# Substitutions in a minibinder against a DUF503 domain-containing protein

The target is a DUF503 domain-containing protein from unclassified Candidatus Omnitrophota.

Target sequence: MFVGCLKADIFIPYSRSLKDKRRVIRRIKHKVRNNFNVSVAEKPSDKWQTCELSFVCVNYAKDFVDKTISSIEKFISLDRDVQLVGIKIDVI

Starting binder sequence: SEIEAEEKEILRQIKKNERKLRKVLKRMKEKGEASSEDIDDALDYKGMIAVLLVDLLKVRKRAQ

Modelled complex:
């Protein structure tokens, strides 16, 4: 059994407030939860243009874990409101 | 030790998020319905617990 964790550092170029950030990030979390079998967490922060999102998935097949992680990375990279500026991947 | 302090902090945050999740679920049950904000809050607390459990597993492996 494999547990994958993706930590994504996200820049929100058009955010001008914590309210703007909250709206953008809430939309991304909703989209990811609807398209992938993962748990999603947001690191608490007072910064209004940056966000760290973490994604956790589990599968008996490592290939499914790897594919899920790469699919989420691609999904975020295609979002027009954010820029994916860093990632860290752990598979246990 | 530094590892024991790290584990304690992770466990504390898990307990905090569990209490928040329990409060949201109780509120939904008492109302007989779930608002979209209630659902988002519950999923956020659940997600944080999942990440913290991964962190806890990693810390405990390092302590062996």
């Amino acid at each position: 059994m494999f547990v994958g964790c993706l930590k994504a550092d996200i820049f929100i170029p058009y955010s001008r407030s914590l309210k703007d950030k909250r709206r953008v990030i809430r939309r991304i979390k909703h989209k990811v939860r609807n398209n992938f079998n993962v748990s999603v967490a947001e690191k608490p922060s007072d910064k209004w243009q940056t966000c760290e999102l973490s994604f956790v998935c589990v599968n008996y097949a490592k290939d499914f874990v790897d594919k899920t992680i790469s699919s989420i990375e691609k999904f975020i990279s295609l979002d027009r409101d954010v820029q994916l500026v860093g990632i860290k991947i752990d598979v246990i | 030790s530094e590892i024991e302090a790290e584990e304690k902090e992770i466990l504390r945050q898990i307990k905090k998020n569990e209490r928040k999740l329990r409060k949201v679920l109780k509120r939904m049950k008492e109302k007989g319905e779930a608002s979209s904000e209630d659902i988002d809050d519950a999923l956020d607390y659940k997600g944080m617990i999942a990440v913290l459990l991964v962190d806890l597993l990693k810390v405990r492996k390092r302590a062996q």

All structures and binding outcomes here are model predictions, and experiments could show something different.

## K8R + K46F

Binder Lys8, in helix 1, has no lasting contact with the target, while Lys46, in helix 2, hydrogen-bonds to target Ser39. With arginine and phenylalanine in their places, predicted affinity decreases, and the starting design remains the baseline. Arg8 also stays off the target, and Phe46 only grazes Ser39. The ring may suit this polar spot poorly, though neither substitution is tested alone.

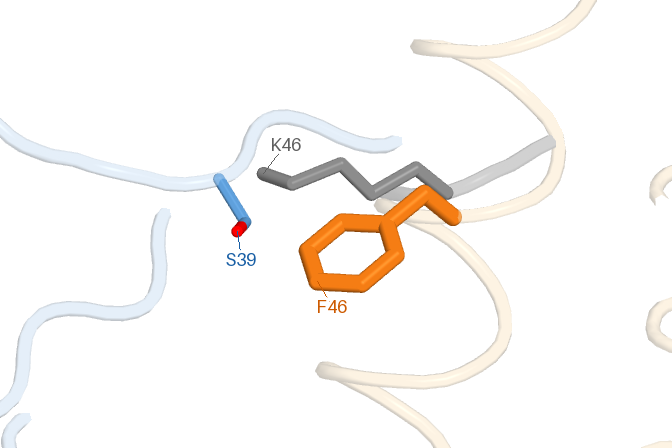
K46F beside target Ser39, with the old side chain in gray, the new one in orange and the target residue in blue. Throughout, dashed lines are the polar contacts of just the one model drawn; the description keeps to bonds found in a majority of the models.

## A50K

Binder Ala50, in light contact with target Ser39 and Val56, becomes lysine. The mutant is predicted to bind far worse and is dropped. The model finds no reliable placement for it, perhaps because a long, charged side chain cannot fit where a methyl group faces the target's strands.

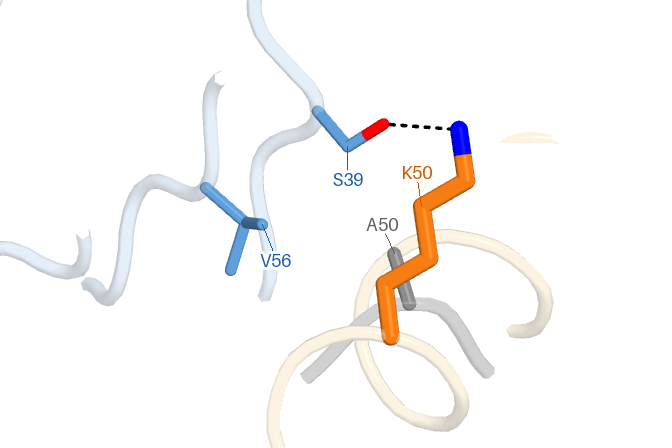
A50K with target Ser39 and Val56.

## L43E

Glutamate replaces binder Leu43, which rests against target Arg33 and shares a backbone hydrogen bond with it. Predicted affinity increases, and this mutant becomes the baseline. Glu43 keeps both contacts, while binder Lys46 loses its hydrogen bond to target Ser39. No salt bridge appears at position 43, so these contacts do not explain the gain. Removing a bulky hydrophobic group from a charged neighborhood may help.

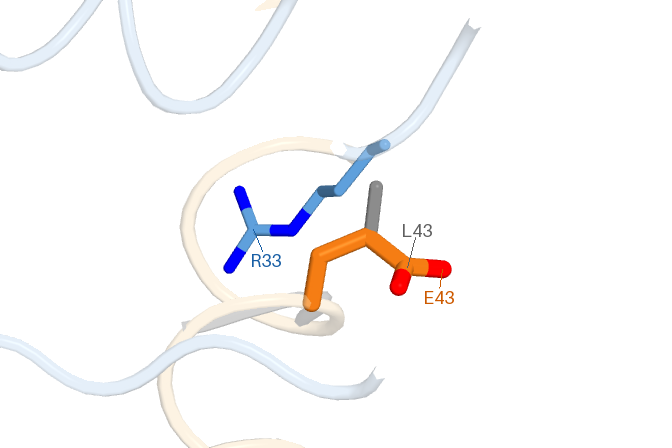
L43E next to target Arg33.

## G47F + K61L

Binder Gly47, which brushes target Ser39, Val40 and Ala41, becomes phenylalanine, and Lys61, which just reaches target Ile92, becomes leucine. By the model, this mutant is much less likely to bind, so the baseline stands. No dependable complex emerges. A ring at position 47 could wedge helix 2 away from the target strand, but a contribution from K61L cannot be excluded.

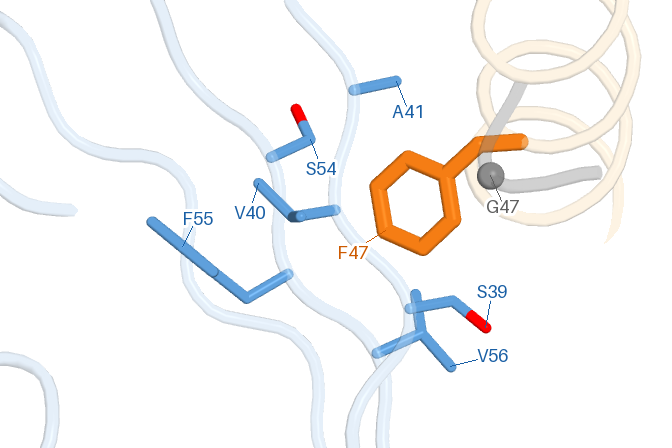
G47F among target Ser39, Val40, Ala41, Ser54, Phe55 and Val56.

## R19K

Binder Arg19, a helix 1 residue with no persistent target contact, becomes lysine. Predicted affinity is essentially unchanged, and the substitution is not kept. Lys19 is just as detached, and a swap that preserves charge outside the interface probably changes little for the target.

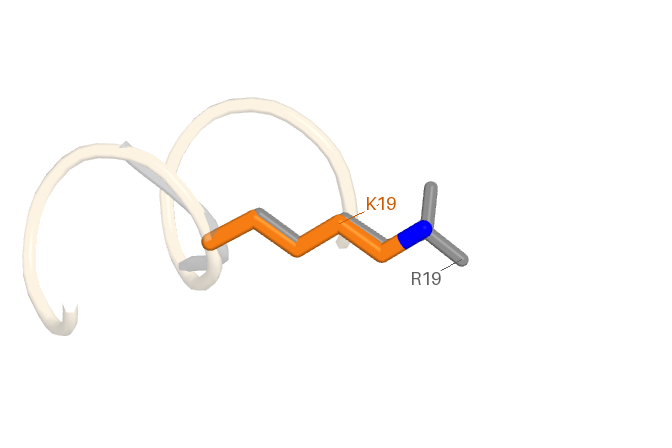
R19K, with no target residue near enough to draw.

## D44M

Methionine replaces binder Asp44, which forms salt bridges with Lys29 and Arg33 in a helical part of the target. Predicted affinity decreases sharply, and Asp44 stays. The model can no longer settle on a bound arrangement. The likely cause is that a neutral side chain leaves these positive charges without their shared partner.

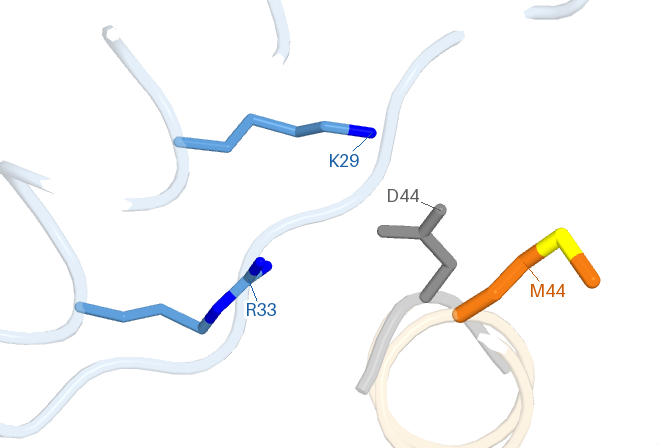
D44M facing target Lys29 and Arg33.

## D40M

Binder Asp40 forms a salt bridge with target Arg26 and lies against target His30, to which it also hydrogen-bonds. With methionine here, the design is predicted to bind about as well, and the baseline is retained. Met40 gives up the polar contacts and leans on Arg26. Packing along the arginine may offset the loss, or those contacts may contribute little.

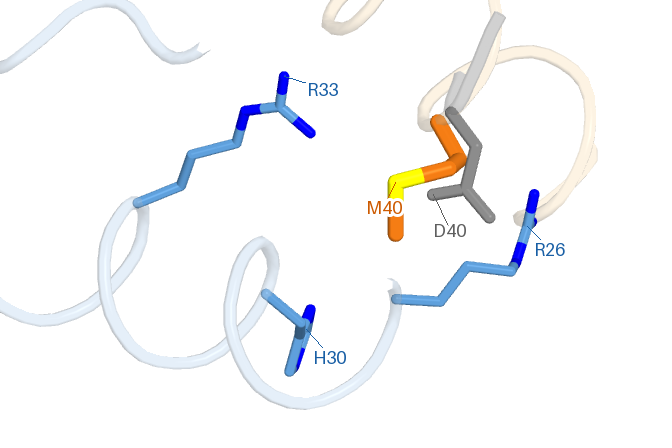
D40M with target Arg26, His30 and Arg33.

## E43A

Binder Glu43, which lies against target Arg33 and makes a backbone hydrogen bond to it, is shortened to alanine. Predicted affinity holds steady, and Glu43 is carried on. Ala43 preserves both contacts, although binder Lys58 slips off target Ile92. Since alanine serves as well as glutamate, the earlier gain probably owes more to losing leucine than to adding a charge.

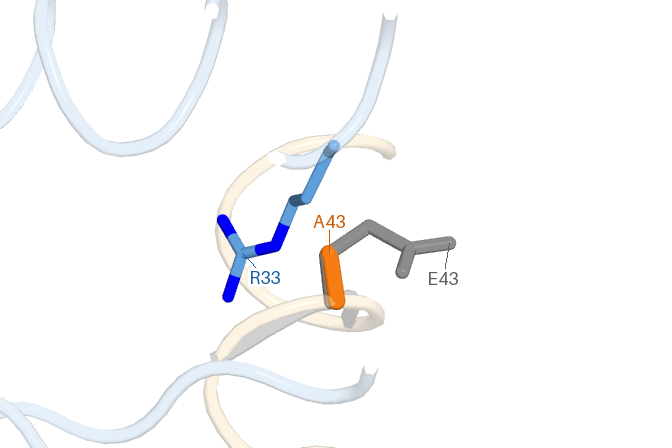
E43A beside target Arg33.

## E43Y + K61A

Tyrosine now replaces binder Glu43 against target Arg33, and alanine replaces binder Lys61, a marginal neighbor of target Ile92. The pair is predicted to bind worse and is set aside. Tyr43 still touches Arg33 but lacks the backbone hydrogen bond, Ala61 has no steady partner, and binder Lys46 regains its bond to target Ser39. Bulk at position 43 may be unfavorable, as leucine suggests, but the two substitutions are not separated.

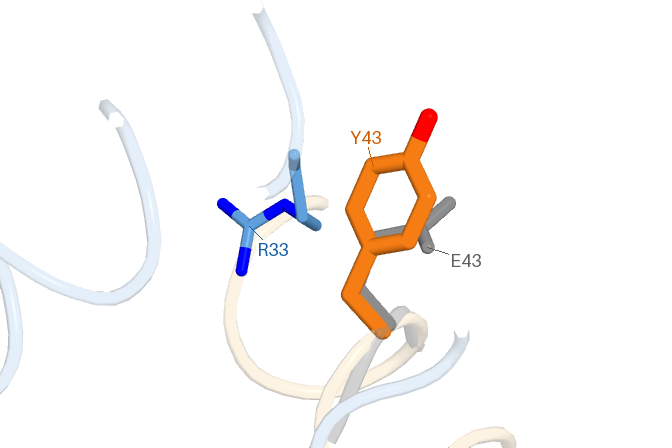
E43Y alongside target Arg33.

## M48H

Binder Met48, which sits against target Ala41, becomes histidine. The model finds this mutant about as likely to bind as the baseline, which keeps Met48. His48 maintains the Ala41 contact and adds a hydrogen bond to the backbone of target Glu42. Meanwhile, target Val56 meets binder Ala50 in place of Val51. The new bond may merely repay the cost of stripping water from a polar ring.

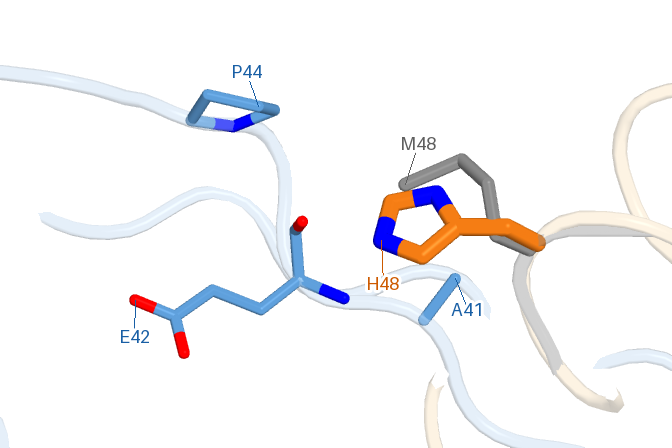
M48H near target Ala41, Glu42 and Pro44.

## S36Q

Binder Ser36, only just in contact with target Arg26, is lengthened to glutamine. There is no appreciable change in predicted affinity, and Ser36 stays. Gln36 skims target Arg26 and His30, apparently too peripheral to form a firm interaction.

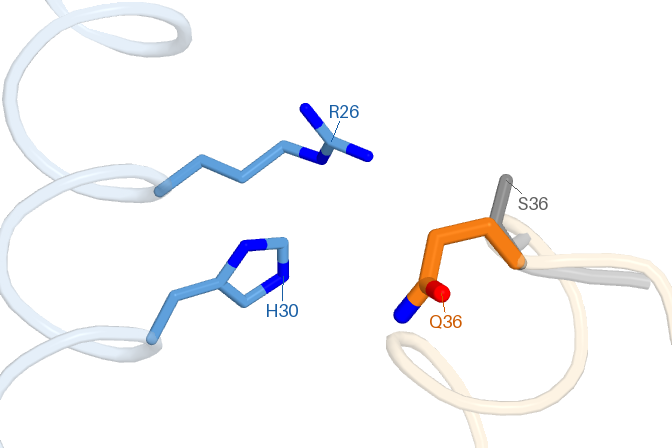
S36Q with target Arg26 and His30.

## M48H + K58N

Histidine again replaces binder Met48 beside target Ala41. Asparagine replaces binder Lys58, which lies along target Asp90 and Ile92 and forms a salt bridge with Asp90. Predicted affinity decreases, and neither substitution is kept. His48 repeats its contacts with target Ala41 and Glu42, with the same shift around Val56. Asn58 offers only a hydrogen bond to Asp90. Because M48H alone is neutral, the loss points to K58N, probably through the missing charge and shorter reach.

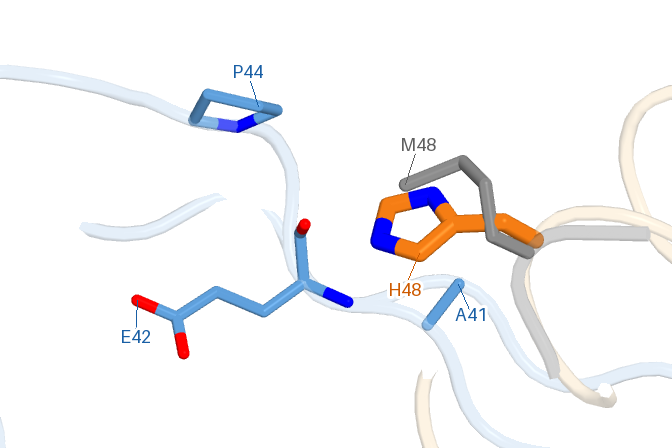
M48H with target Ala41, Glu42 and Pro44.

## I39K + V54A

Binder Ile39, which has no stable target contact, becomes lysine, and binder Val54, nestled against target Cys5 and Val56, becomes alanine. This mutant is predicted to bind better, and both substitutions join L43E in the baseline. Lys39 stays off the target, Ala54 retains the Val56 contact, and binder Lys58 now reaches Cys5. A smaller residue may let helix 2 settle onto the strands, while lysine may suit position 39 better if it faces solvent. Either or both could account for the gain.

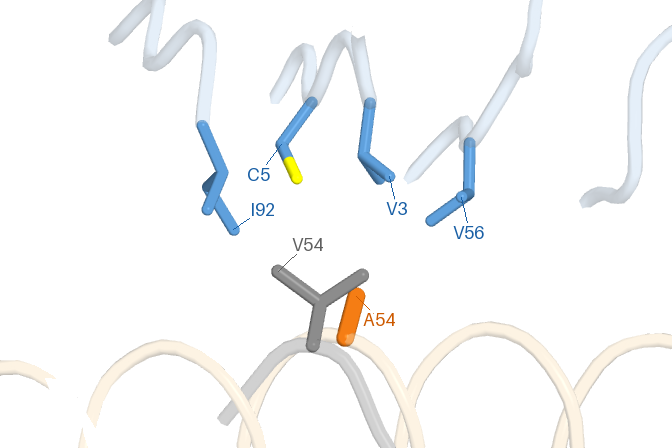
V54A among target Val3, Cys5, Val56 and Ile92.

## G47N + K61E

Asparagine replaces binder Gly47, which lightly touches target Ser39, Val40 and Ala41, and glutamate replaces binder Lys61 near target Ile92. By the model, binding is less likely, so the baseline holds. Asn47 presses against Ser39 and Val40 and hydrogen-bonds to target Arg33 and the Val40 backbone, while Glu61 still grazes Ile92. However, binder Glu43 loses its backbone bond to Arg33, and binder Lys58 comes near the like charge of target Lys7. The added contacts may come at the expense of the helix's fit, though neither substitution is isolated.

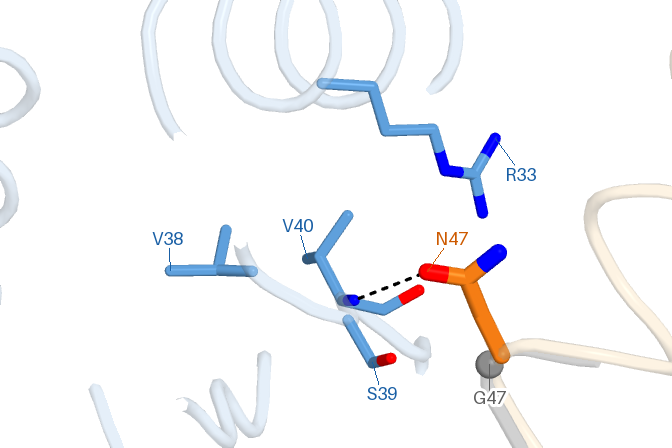
G47N with target Arg33, Val38, Ser39 and Val40.

## V51Y

Binder Val51, seated on target Ala41, Ser54 and Val56, becomes tyrosine. The mutant is predicted to bind worse and is discarded. Tyr51 keeps Ala41 and Ser54 but loses Val56, and binder Lys58 leaves target Cys5. The ring is probably too large for this patch, loosening the packing farther along the helix.

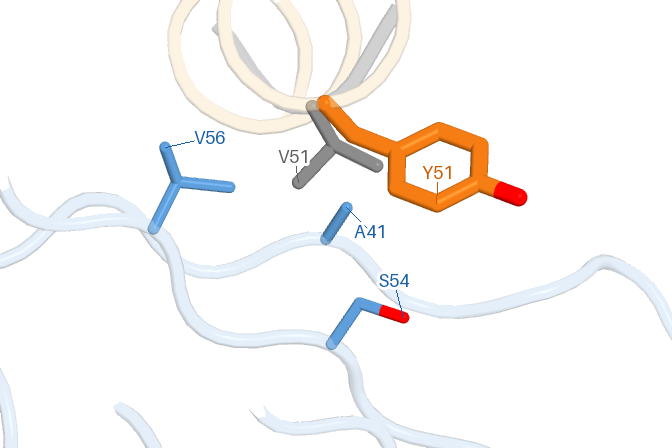
V51Y against target Ala41, Ser54 and Val56.

## D44S

Serine replaces binder Asp44, the salt-bridge partner of target Lys29 and Arg33. Predicted affinity decreases, leaving the baseline as it is. Ser44 hardly reaches either residue, and binder Glu43 loses its backbone hydrogen bond to Arg33. Together with D44M, this suggests that the position needs a negative charge and that polarity alone is not enough.

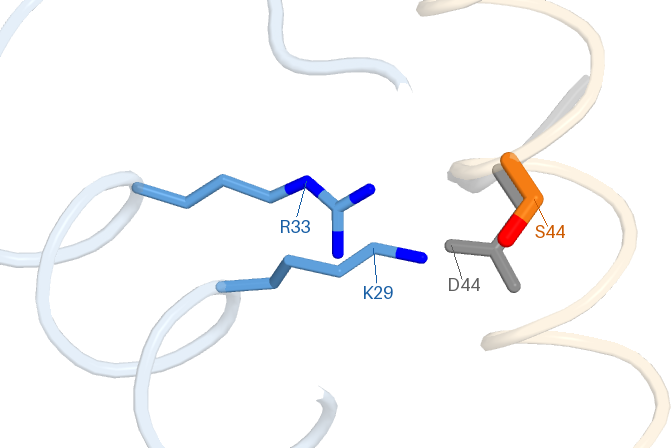
D44S facing target Lys29 and Arg33.

## D44P + K58Y

Binder Asp44, paired with target Lys29 and Arg33, becomes proline. Binder Lys58, which bridges to target Asp90 and touches Cys5 and Ile92, becomes tyrosine. A large decrease in predicted affinity follows, and the pair is rejected. There is no trustworthy bound structure to inspect. Both substitutions remove charges used in salt bridges, and proline may also distort helix 2, so the damage could have several sources.

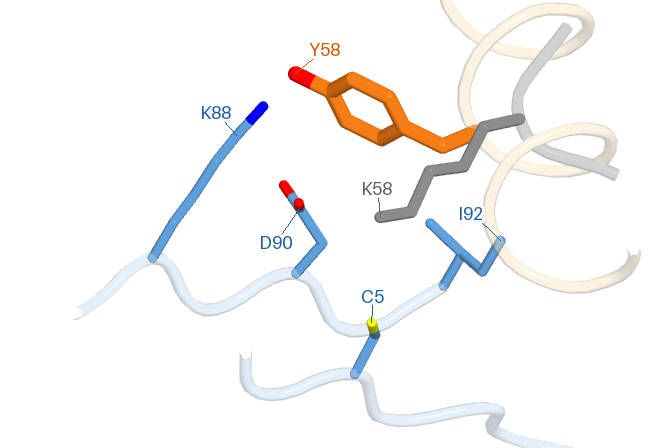
K58Y with target Cys5, Lys88, Asp90 and Ile92.

## M48H + V51M

Histidine replaces binder Met48 at target Ala41, and methionine replaces binder Val51 on target Ala41, Ser54 and Val56. The combination is predicted to bind worse and is not adopted. His48 keeps Ala41 and again bonds to the backbone of target Glu42, while Met51 touches only Ala41 and Ser54. Binder Ala54 also loses target Val56, and binder Lys58 loses target Cys5. As M48H is neutral on the earlier baseline, V51M is the likelier cause, consistent with V51Y in suggesting limited room.

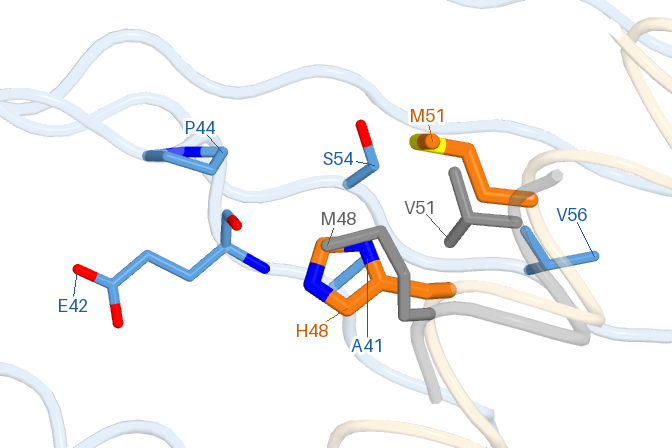
V51M and M48H with target Ala41, Glu42, Pro44, Ser54 and Val56.

## L43E + I39K + V54A

The best design overall carries these three substitutions. It is predicted to bind far better than the starting binder, and its interface is modelled with confidence.

Final sequence: SEIEAEEKEILRQIKKNERKLRKVLKRMKEKGEASSEDKDDAEDYKGMIAVLLADLLKVRKRAQ

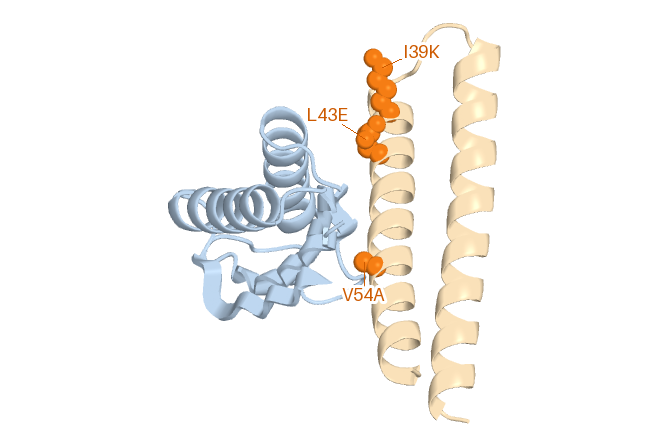
The whole final complex, with the target in pale blue, the binder in pale orange and the side chains that differ from the start as orange spheres.

## What this target wants from a binder

The predictions favor a helix with charged anchors on either side of a compact, mostly nonpolar middle. Binder Asp44 supplies the negative charge for target Lys29 and Arg33. Binder Lys58 supplies a long, positive side chain that pairs with target Asp90 and lies against Cys5 and Ile92. Between them, small residues suit the target's strands: binder Gly47, Ala50, Val51 and Ala54, the last favored in combination with Lys39.

Other binder positions are more forgiving in the model. Position 43 accepts glutamate or alanine against target Arg33, position 40 aspartate or methionine near target Arg26, and position 48 methionine or histidine on target Ala41.

The predictions argue against removing the anchor charges, placing a bulky hydrophobic residue at binder position 43, or enlarging positions 47, 50 and 51, although the evidence at 47 comes only from paired substitutions. Extra hydrogen bonds bring no predicted gain in the mutants where the surrounding contacts shift as well.